Side-chain replacements in an antibody Fv against the Lsb5 VHS domain

The surface covered by the modelled antibody was a mostly helical face of the VHS domain of Schizosaccharomyces pombe Lsb5, where hydrophobic side chains lay among acidic and basic ones. Nothing was measured at the bench: every structure and every change in binding was a computed prediction.

Target sequence: LTSRDTDDEDLSGIVQLSEAVNLTVTGPREASRTLRKKLKYSTPHEQVRALVILQALIENAGSHFLQNFSDEKLEDRMLQCATNSEYSKPVRKRAIHMIKLWHNDYSNVRGMESMSSLVSRLPQRQSSAS

Starting Fv: VH: QVQLQESGPGLVKPSETLSLTCTVSGFEINFDHWHWVRQAPGKGLEWLGVINDFRKTTYNTPFTSRLTISVDTSKNQFSLKLSSVTAADTAVYYCARQVMNGFGHWGQGTLVTVSS VL: EIVLTQSPDFQSVTPKEKVTITCRASQSVIQFLHWYQQKPDQSPKLLIKHASLSMSGIPSRFSGSGSGTDFTLTINSLEAEDAATYYCQQALVYPSTFGQGTKLEIK

The predicted pose of the binder on its target:
Amino acid sequence: LTSRDTDDEDLSGIVQLSEAVNLTVTGPREASRTLRKKLKYSTPHEQVRALVILQALIENAGSHFLQNFSDEKLEDRMLQCATNSEYSKPVRKRAIHMIKLWHNDYSNVRGMESMSSLVSRLPQRQSSAS
Amino acid sequence: QVQLQESGPGLVKPSETLSLTCTVSGFEINFDHWHWVRQAPGKGLEWLGVINDFRKTTYNTPFTSRLTISVDTSKNQFSLKLSSVTAADTAVYYCARQVMNGFGHWGQGTLVTVSS
Amino acid sequence: EIVLTQSPDFQSVTPKEKVTITCRASQSVIQFLHWYQQKPDQSPKLLIKHASLSMSGIPSRFSGSGSGTDFTLTINSLEAEDAATYYCQQALVYPSTFGQGTKLEIK
């Protein structure tokens, strides 16, 4: 993306990425692999950006992406980002949020079946609503 | 269950500032996109603006000089301020949470009347 | 800004009939087009996201289709409770925009 701010709402860049990912049968898998490697090897800032990009693709790329992007390796990487203390706090908080979001809002979305169940593999914590 | 509720004065005088708060329960506000939408009586829906999970705001063009959207994380609330109001700003104001680009959770709406 | 034009603005319909509402975008929104139902004195309710994906709990008589610039919401056997105003929304670019609305009434 061309934006200097990783939280910027430049949806045109996400749309272009979504279109590119959907041009080929293997595009979703290739995007997933690239994002997983960034989550494993990159700086904390780049890891947050990778999580943002993943969520934006889930929201915007359509059914071809949703039905083809996830696999056990990406699932395991998401759990690592959420639970492994070697990840920075911003990365862990965002990963936990995404896993809970997928459970709450994506459980009936075709292609999100495994990702929406990842919450059961998080450590149990009770929190009170205020 | 995520719930949103608008609150604020229902009557505002012309030229003053309209101020509304949306209280969010059942979900932490830190990480989502939070929108304001309004609907003048008998008219359609008008998108006002959004605050994203990095606290960046984007406002609809007619409102860029008058609208401020902000978040108070400690209260799990986000707010709207619209300055220099006129009768044309009379509307039902909704807060909404973005889910998969759509607005899947809406507040009940609050009518704000701009009148002397 | 992307303008969404709905047709018709208003339709009086008989129960059990098929109803078709169209939404045309001034430029391609790909599939980032959502449909909302709004009953009198209520908040809008998201029915269909991304042109064709039904939200949980939405009756099967509602379906959406289309891509690019032309989109359709179909109610395949109208029920009396479906009397409402329907809005399309594009979520591709800011500012997000809504169609002008289609009001359905029961004859």
């Amino acid at each position: 993306l061309t934006s200097r701010d990783t939280d910027d709402e430049d949806l045109s860049g996400i749309v272009q990425l979504s279109e590119a990912v959907n041009l080929t049968v293997t595009g979703p898998r290739e995007a997933s692999r690239t994002l997983r490697k960034k989550l494993k090897y990159s700086t904390p800032h780049e890891q947050v950006r990778a999580l943002v990009i993943l969520q934006a693709l889930i929201e915007n790329a359509g059914s071809h992406f949703l039905q083809n992007f996830s696999d056990e390796k990406l699932e395991d990487r998401m759990l690592q980002c959420a639970t492994n203390s070697e990840y920075s706090k911003p990365v862990r908080k965002r990963a936990i949020h995404m896993i809970k979001l997928w459970h709450n809002d994506y459980s009936n979305v075709r292609g999100m079946e495994s990702m929406s169940s990842l919450v059961s593999r998080l450590p149990q914590r009770q929190s009170s609503a205020s | 269950q995520v719930q949103l509720q608008e609150s604020g004065p229902g009557l505002v005088k012309p030229s003053e500032t309209l101020s509304l708060t949306c209280t969010v329960s059942g979900f932490e506000i830190n990480f989502d996109h939070w929108h304001w939408v309004r609907q003048a009586p008998g008219k359609g829906l008008e998108w006002l603006g959004v605050i994203n999970d990095f606290r960046k705001t984007t406002y609809n063009t007619p409102f860029t000089s008058r609208l401020t959207i902000s978040v108070d994380t400690s209260k799990n609330q986000f707010s709207l301020k619209l300055s220099s109001v006129t009768a044309a700003d009379t509307a039902v104001y909704y807060c909404a949470r973005q889910v998969m680009n759509g607005f899947g959770h809406w507040g009940q709406g609050t009518l704000v009347t701009v009148s002397s | 800004e992307i303008v969404l034009t709905q047709s018709p603005d208003f339709q009086s319909v008989t129960p059990k009939e098929k109803v078709t509402i169209t939404c045309r975008a001034s430029q391609s929104v790909i599939q980032f087009l959502h449909w909302y139902q709004q009953k009198p004195d209520q908040s809008p309710k998201l029915l269909i996201k991304h042109a064709s994906l039904s939200m949980s709990g939405i009756p099967s008589r509602f379906s959406g289709s289309g891509s690019g610039t032309d989109f359709t919401l179909t109610i395949n056997s109208l029920e009396a409770e479906d009397a409402a105003t329907y809005y399309c929304q594009q979520a591709l670019v800011y500012p997000s925009t809504f169609g002008q609305g289609t009001k359905l009434e029961i004859k």

Residues were numbered sequentially along each chain, not by an antibody convention. Each mutant was made from and compared with the parent sequence, meaning the best design at that point.

1. The heavy-chain M100→W mutant was predicted to be a weaker binder than the parent sequence. The replacement put a bulky, rigid indole in place of a flexible side chain in CDR-H3. Neither antibody could be placed reliably on the target, so contacts offered no explanation. Methionine stayed.

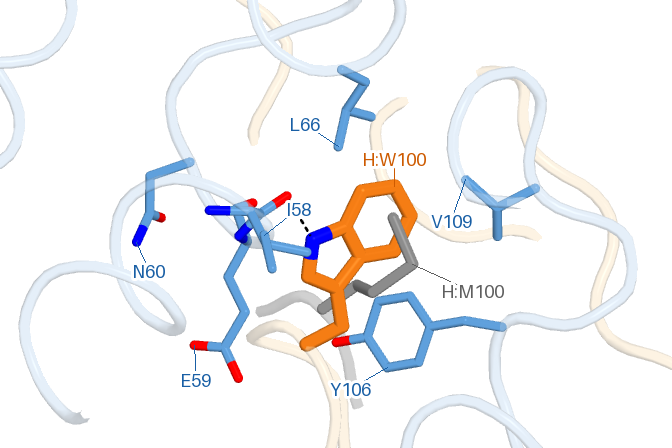
Heavy-chain M100→W, with the old side chain gray, the new one orange, and target residues including E59, Y106 and V109 blue. The close-ups each come from a single predicted structure, whose polar contacts are dashed; the text counts only contacts that most of the models share.

2. For heavy-chain F31→D with heavy-chain F54→H, the computed binding verdict was unfavorable. CDR-H1 and CDR-H2 each exchanged a phenylalanine for something more polar. Lost hydrophobic surface may have mattered, but the pose was uncertain before and after, and the two effects could not be separated. Neither replacement was kept.

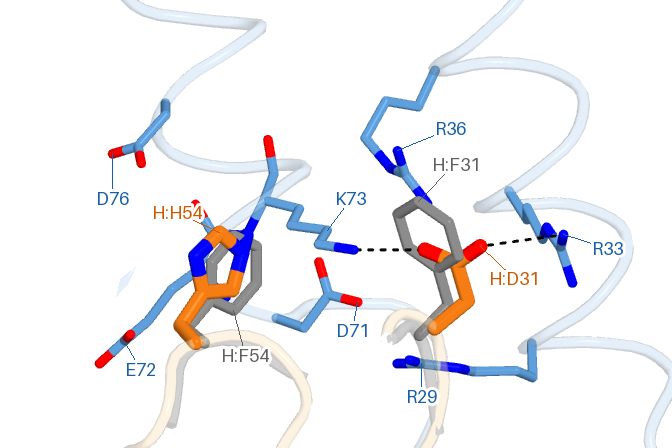
Heavy-chain F31→D and F54→H, with the old binder laid onto the new pose and target residues including R33, R36 and E72.

3. With heavy-chain N30→E and light-chain L53→E installed, the Fv was predicted to be a far superior binder. A well-defined pose emerged, in which E30 of CDR-H1 formed a salt bridge with target K93, while E53 of CDR-L2 only grazed target G62. Pairing a carboxylate with that lysine plausibly helped, although neither replacement was tested alone. Both entered the parent sequence.

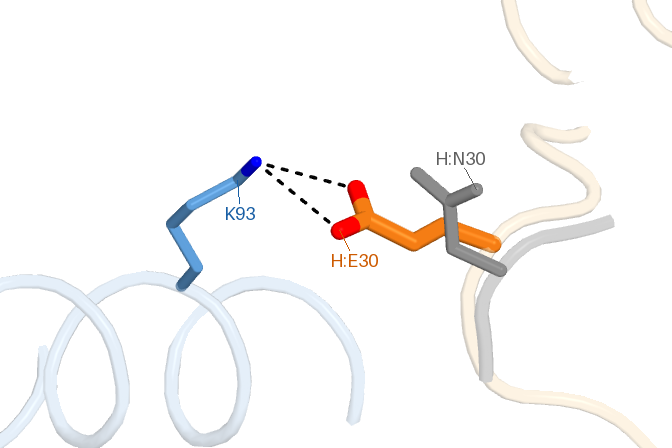
Heavy-chain N30→E with target K93.

4. With heavy-chain N52→D in place, predicted binding fell. This CDR-H2 asparagine had hydrogen-bonded to target E9, whereas the aspartate bonded to and rested against target T2. Light-chain Y94 also lost contact with E9. A new negative charge may have been unwelcome beside that acidic stretch of the target, and the replacement was dropped.

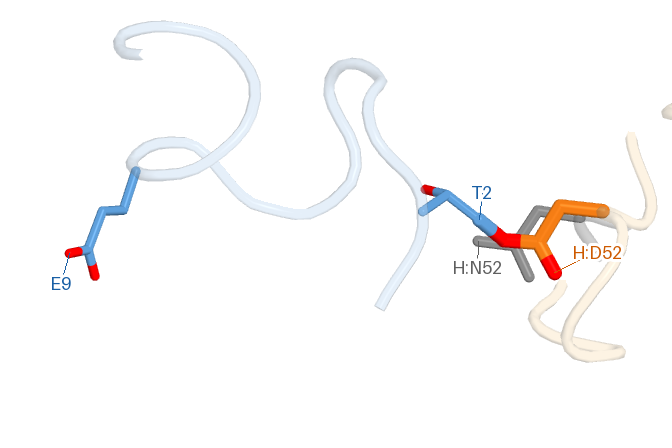
Heavy-chain N52→D with target T2 and E9.

5. Carrying heavy-chain M100→F, the Fv was expected to attach more firmly. Methionine had lain against target Y106 and V109; phenylalanine met D105 and Y106, while heavy-chain N52 lost its hydrogen bond to target E9. A flat ring probably suited the tyrosine's surroundings. Bulk alone seemed insufficient, given the result with tryptophan in an earlier background. F100 was carried forward.

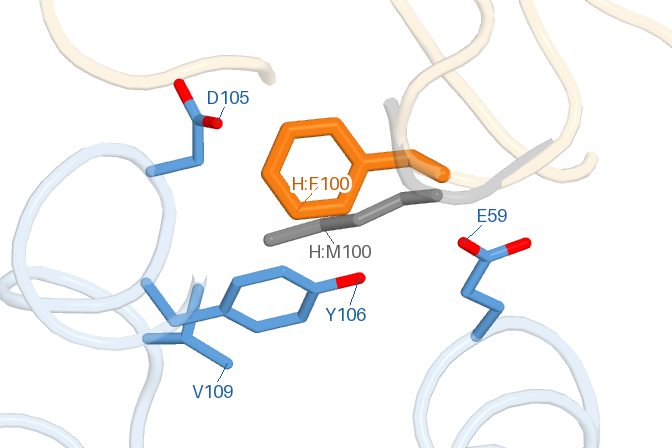
Heavy-chain M100→F with target E59, D105, Y106 and V109.

6. The light-chain F32→S mutant was modelled as a much weaker binder than the parent sequence. The CDR-L1 ring had covered target V15 and N60, but serine made no lasting contact. The pose moved, and heavy-chain F27 and F54 parted from target K100 and V48, respectively. New contacts near the target's N terminus apparently could not compensate, so F32 stayed.

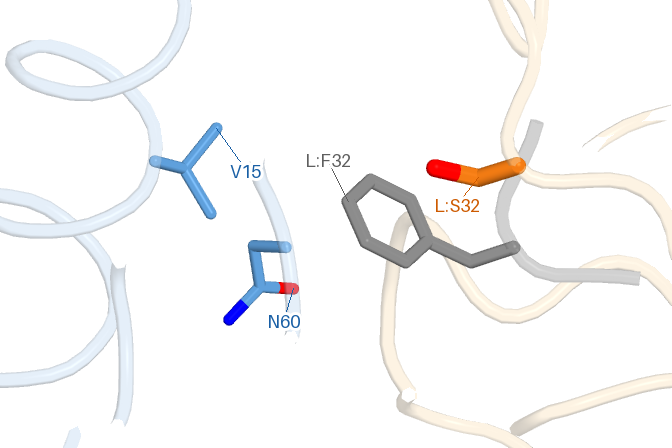
Light-chain F32→S with target V15 and N60.

7. For heavy-chain F54→V, the predicted verdict was strongly unfavorable. Phenylalanine had packed against target V48 and V52, while valine merely brushed D8 and R94. Heavy-chain D53 also came close to the like-charged target D8. Although hydrophobic, valine was probably too short to reach the nonpolar patch, and it was not kept.

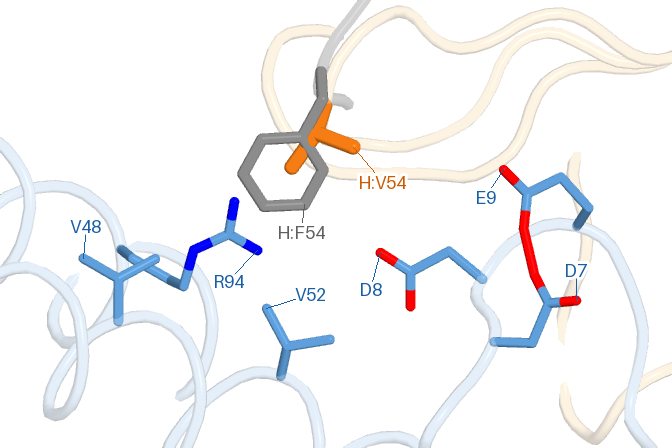
Heavy-chain F54→V with target residues including D8, V48, V52 and R94.

8. With light-chain F32→N installed, the Fv was computed to be an inferior binder. Asparagine lost the ring's contact with target V15 and scarcely reached N60. As with serine, the pose shifted and light-chain I30 left V15, suggesting that this site needed a broad nonpolar face. The parent sequence was unchanged.

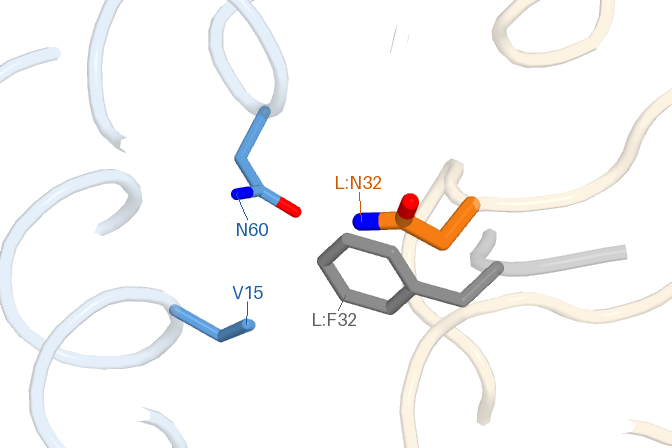
Light-chain F32→N with target V15 and N60.

9. With light-chain L92→Y in place, predicted binding stayed about level. The CDR-L3 leucine had only skimmed target L11 and V15. Tyrosine packed against L11 and made a backbone-to-backbone hydrogen bond with it, a bond that requires no particular side chain. The extra contacts brought no evident benefit, and leucine remained.

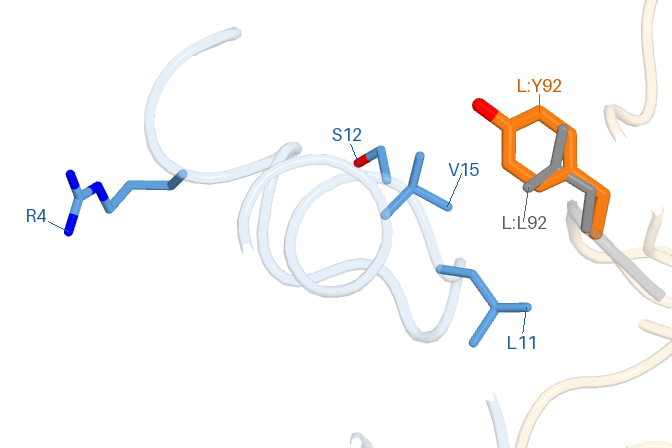
Light-chain L92→Y with target R4, L11, S12 and V15.

10. Carrying light-chain Q31→Y, the Fv was predicted to hold the target slightly more firmly. Glutamine in CDR-L1 had made marginal contact with target N60, whereas tyrosine hydrogen-bonded to its backbone, perhaps through its longer reach. Heavy-chain Q98 also gained a hydrogen bond to target E59. Y31 joined the parent sequence.

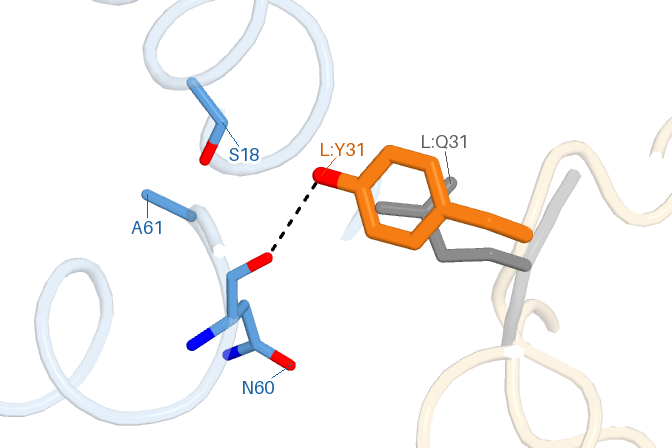
Light-chain Q31→Y with target S18, N60 and A61.

11. The mutant combining heavy-chain D32→E and D53→E was essentially no different from the parent sequence in predicted binding. In CDR-H1, E32 kept the hydrogen bond to target H97 and added packing. In CDR-H2, E53 kept the salt bridge to target R94 but approached the acidic E9, and neighboring F54 left target V48 and V52. Gains and losses may have cancelled; neither replacement was retained.

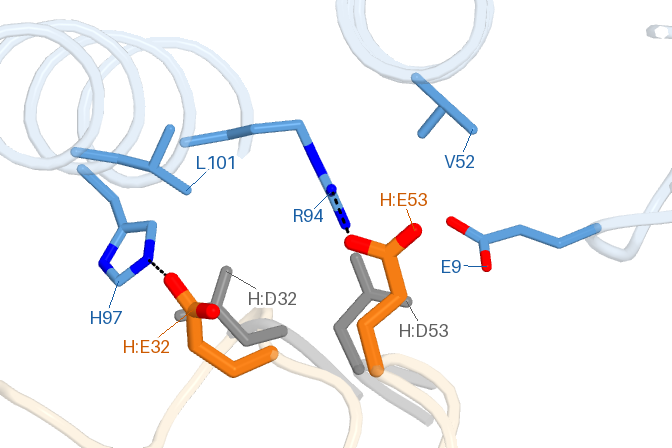
Heavy-chain D32→E and D53→E with target residues including E9, R94 and H97.

12. For heavy-chain D32→L with light-chain Y31→K, the computed verdict was probably unfavorable. Leucine traded the hydrogen bond to target H97 for packing against H97 and L101. Lysine lost tyrosine's bond to the target N60 backbone and found no stable partner. Either loss could have contributed, and the pair was set aside.

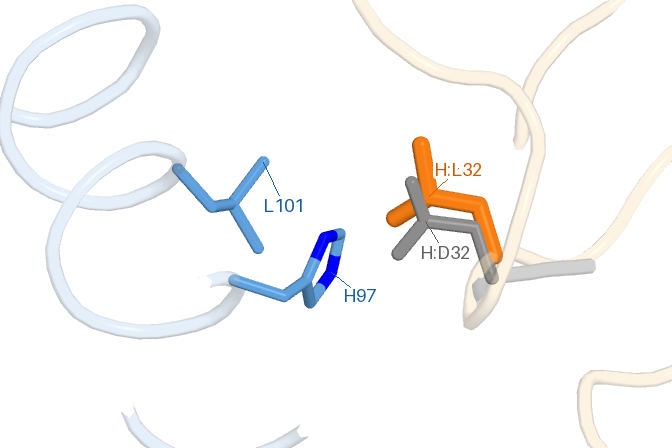
Heavy-chain D32→L with target H97 and L101.

13. With heavy-chain D32→E and K56→R installed, the Fv was modelled as a roughly equivalent binder. E32 again held target H97. The CDR-H2 lysine had formed a salt bridge with target D7, and arginine bridged both D7 and D8. Both replacements conserved charge, which may explain why little changed. Neither was adopted.

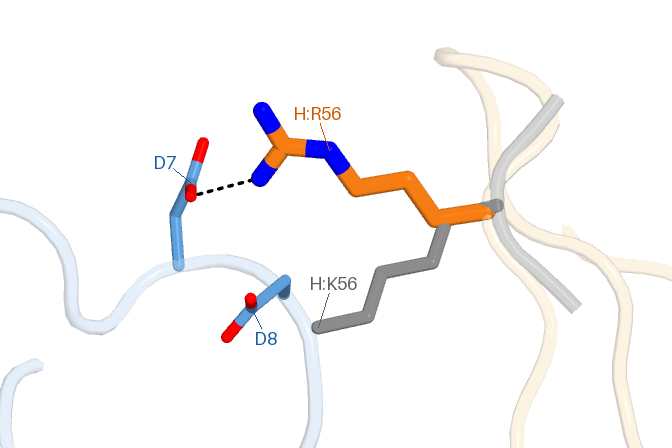
Heavy-chain K56→R with target D7 and D8.

14. With heavy-chain D53→E alone in place, predicted binding fell. The salt bridge to target R94 survived, but heavy-chain F54 left target V48 and V52, and heavy-chain Q98 lost target E59. The extra methylene may have displaced the neighboring ring. Mutant 11 had lost the same packing without a net penalty, so D32→E possibly compensated there. Aspartate stayed.

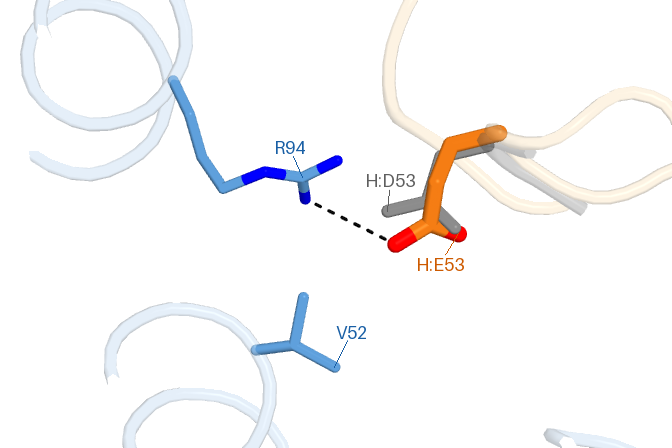
Heavy-chain D53→E with target V52 and R94.

15. Carrying heavy-chain F100→V, the Fv was expected to attach far less firmly. In the parent sequence the ring lay against target Y106 and V109; valine touched E59 and Y106 instead. Heavy-chain Q98 and N101 lost their hydrogen bonds to target E59, and heavy-chain V99 left target D105. The ring seemed to support the seating of much of CDR-H3, and it was retained.

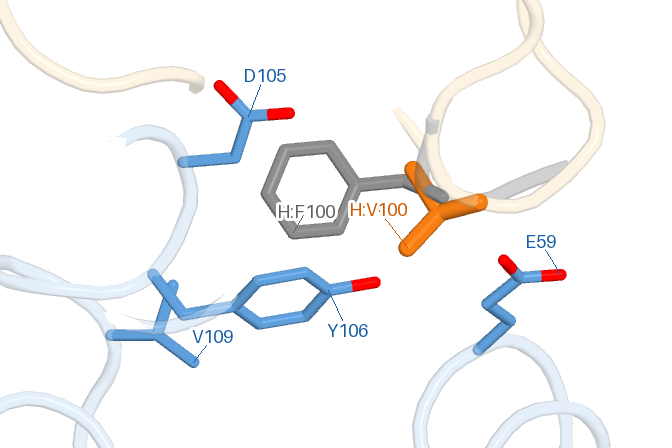
Heavy-chain F100→V with target E59, D105, Y106 and V109.

16. The mutant with heavy-chain D32→E and K56→I was predicted to bind about as well as the parent sequence. E32 bonded to and packed against target H97, while isoleucine gave up the salt bridge with target D7 and leaned on E9. That bridge therefore appeared dispensable, at least alongside E32. The pair was not carried forward.

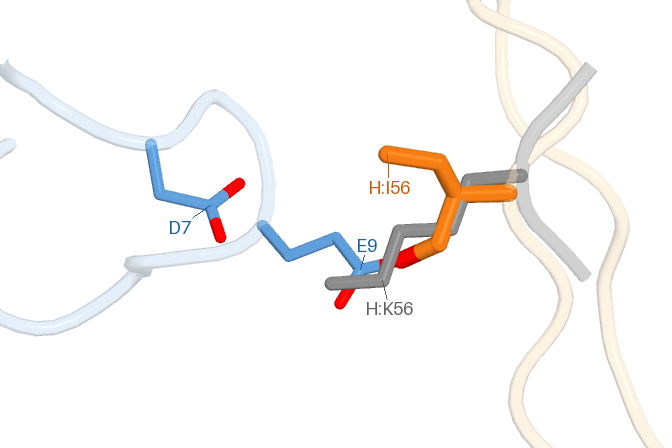
Heavy-chain K56→I with target D7 and E9.

17. For heavy-chain N101→R, the predicted verdict was strongly unfavorable. The CDR-H3 asparagine had used its backbone to hydrogen-bond to target E59. Arginine instead contacted target L11 and bonded to N60, while heavy-chain F54 lost target V48. The long side chain may have disturbed the fit, although the contacts did not fully explain so large a drop. Asparagine stayed.

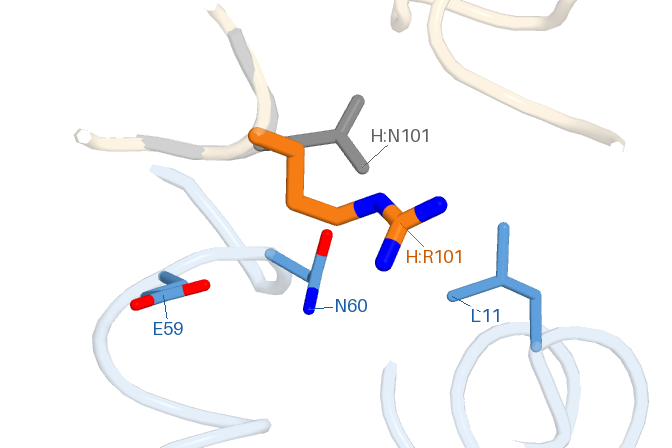
Heavy-chain N101→R with target L11, E59 and N60.

The best design was mutant 10, which carried heavy-chain N30→E and M100→F with light-chain Q31→Y and L53→E. It had a confidently modelled interface and was predicted to bind far better than the starting Fv.

Final Fv: VH: QVQLQESGPGLVKPSETLSLTCTVSGFEIEFDHWHWVRQAPGKGLEWLGVINDFRKTTYNTPFTSRLTISVDTSKNQFSLKLSSVTAADTAVYYCARQVFNGFGHWGQGTLVTVSS VL: EIVLTQSPDFQSVTPKEKVTITCRASQSVIYFLHWYQQKPDQSPKLLIKHASESMSGIPSRFSGSGSGTDFTLTINSLEAEDAATYYCQQALVYPSTFGQGTKLEIK

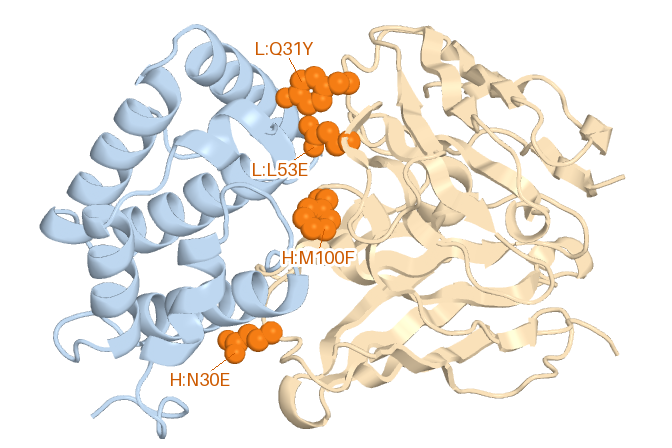
The final complex, with the target pale blue, the binder pale orange, and side chains that differ from the start as orange spheres.

Overall, the predictions favored phenylalanine at three anchors: heavy-chain 54 against target V48 and V52, heavy-chain 100 against target Y106 and V109, and light-chain 32 against target V15 and N60. Heavy-chain F27 and F31 added packing along the target helix bearing H97, though neither was varied alone.

Around these rings, the favored design paired acidic heavy-chain E30, D32 and D53 with target K93, H97 and R94, respectively, and basic heavy-chain R97 with target D105. Hydrogen bonds ran from heavy-chain Q98 and N101 to target E59, and from light-chain Y31 to target N60. Heavy-chain 56 and light-chain 92 appeared more tolerant. The predictions argued against smaller side chains at the anchors, tryptophan at heavy-chain 100, aspartate at heavy-chain 52, lengthening heavy-chain D53 on its own, and arginine at heavy-chain 101.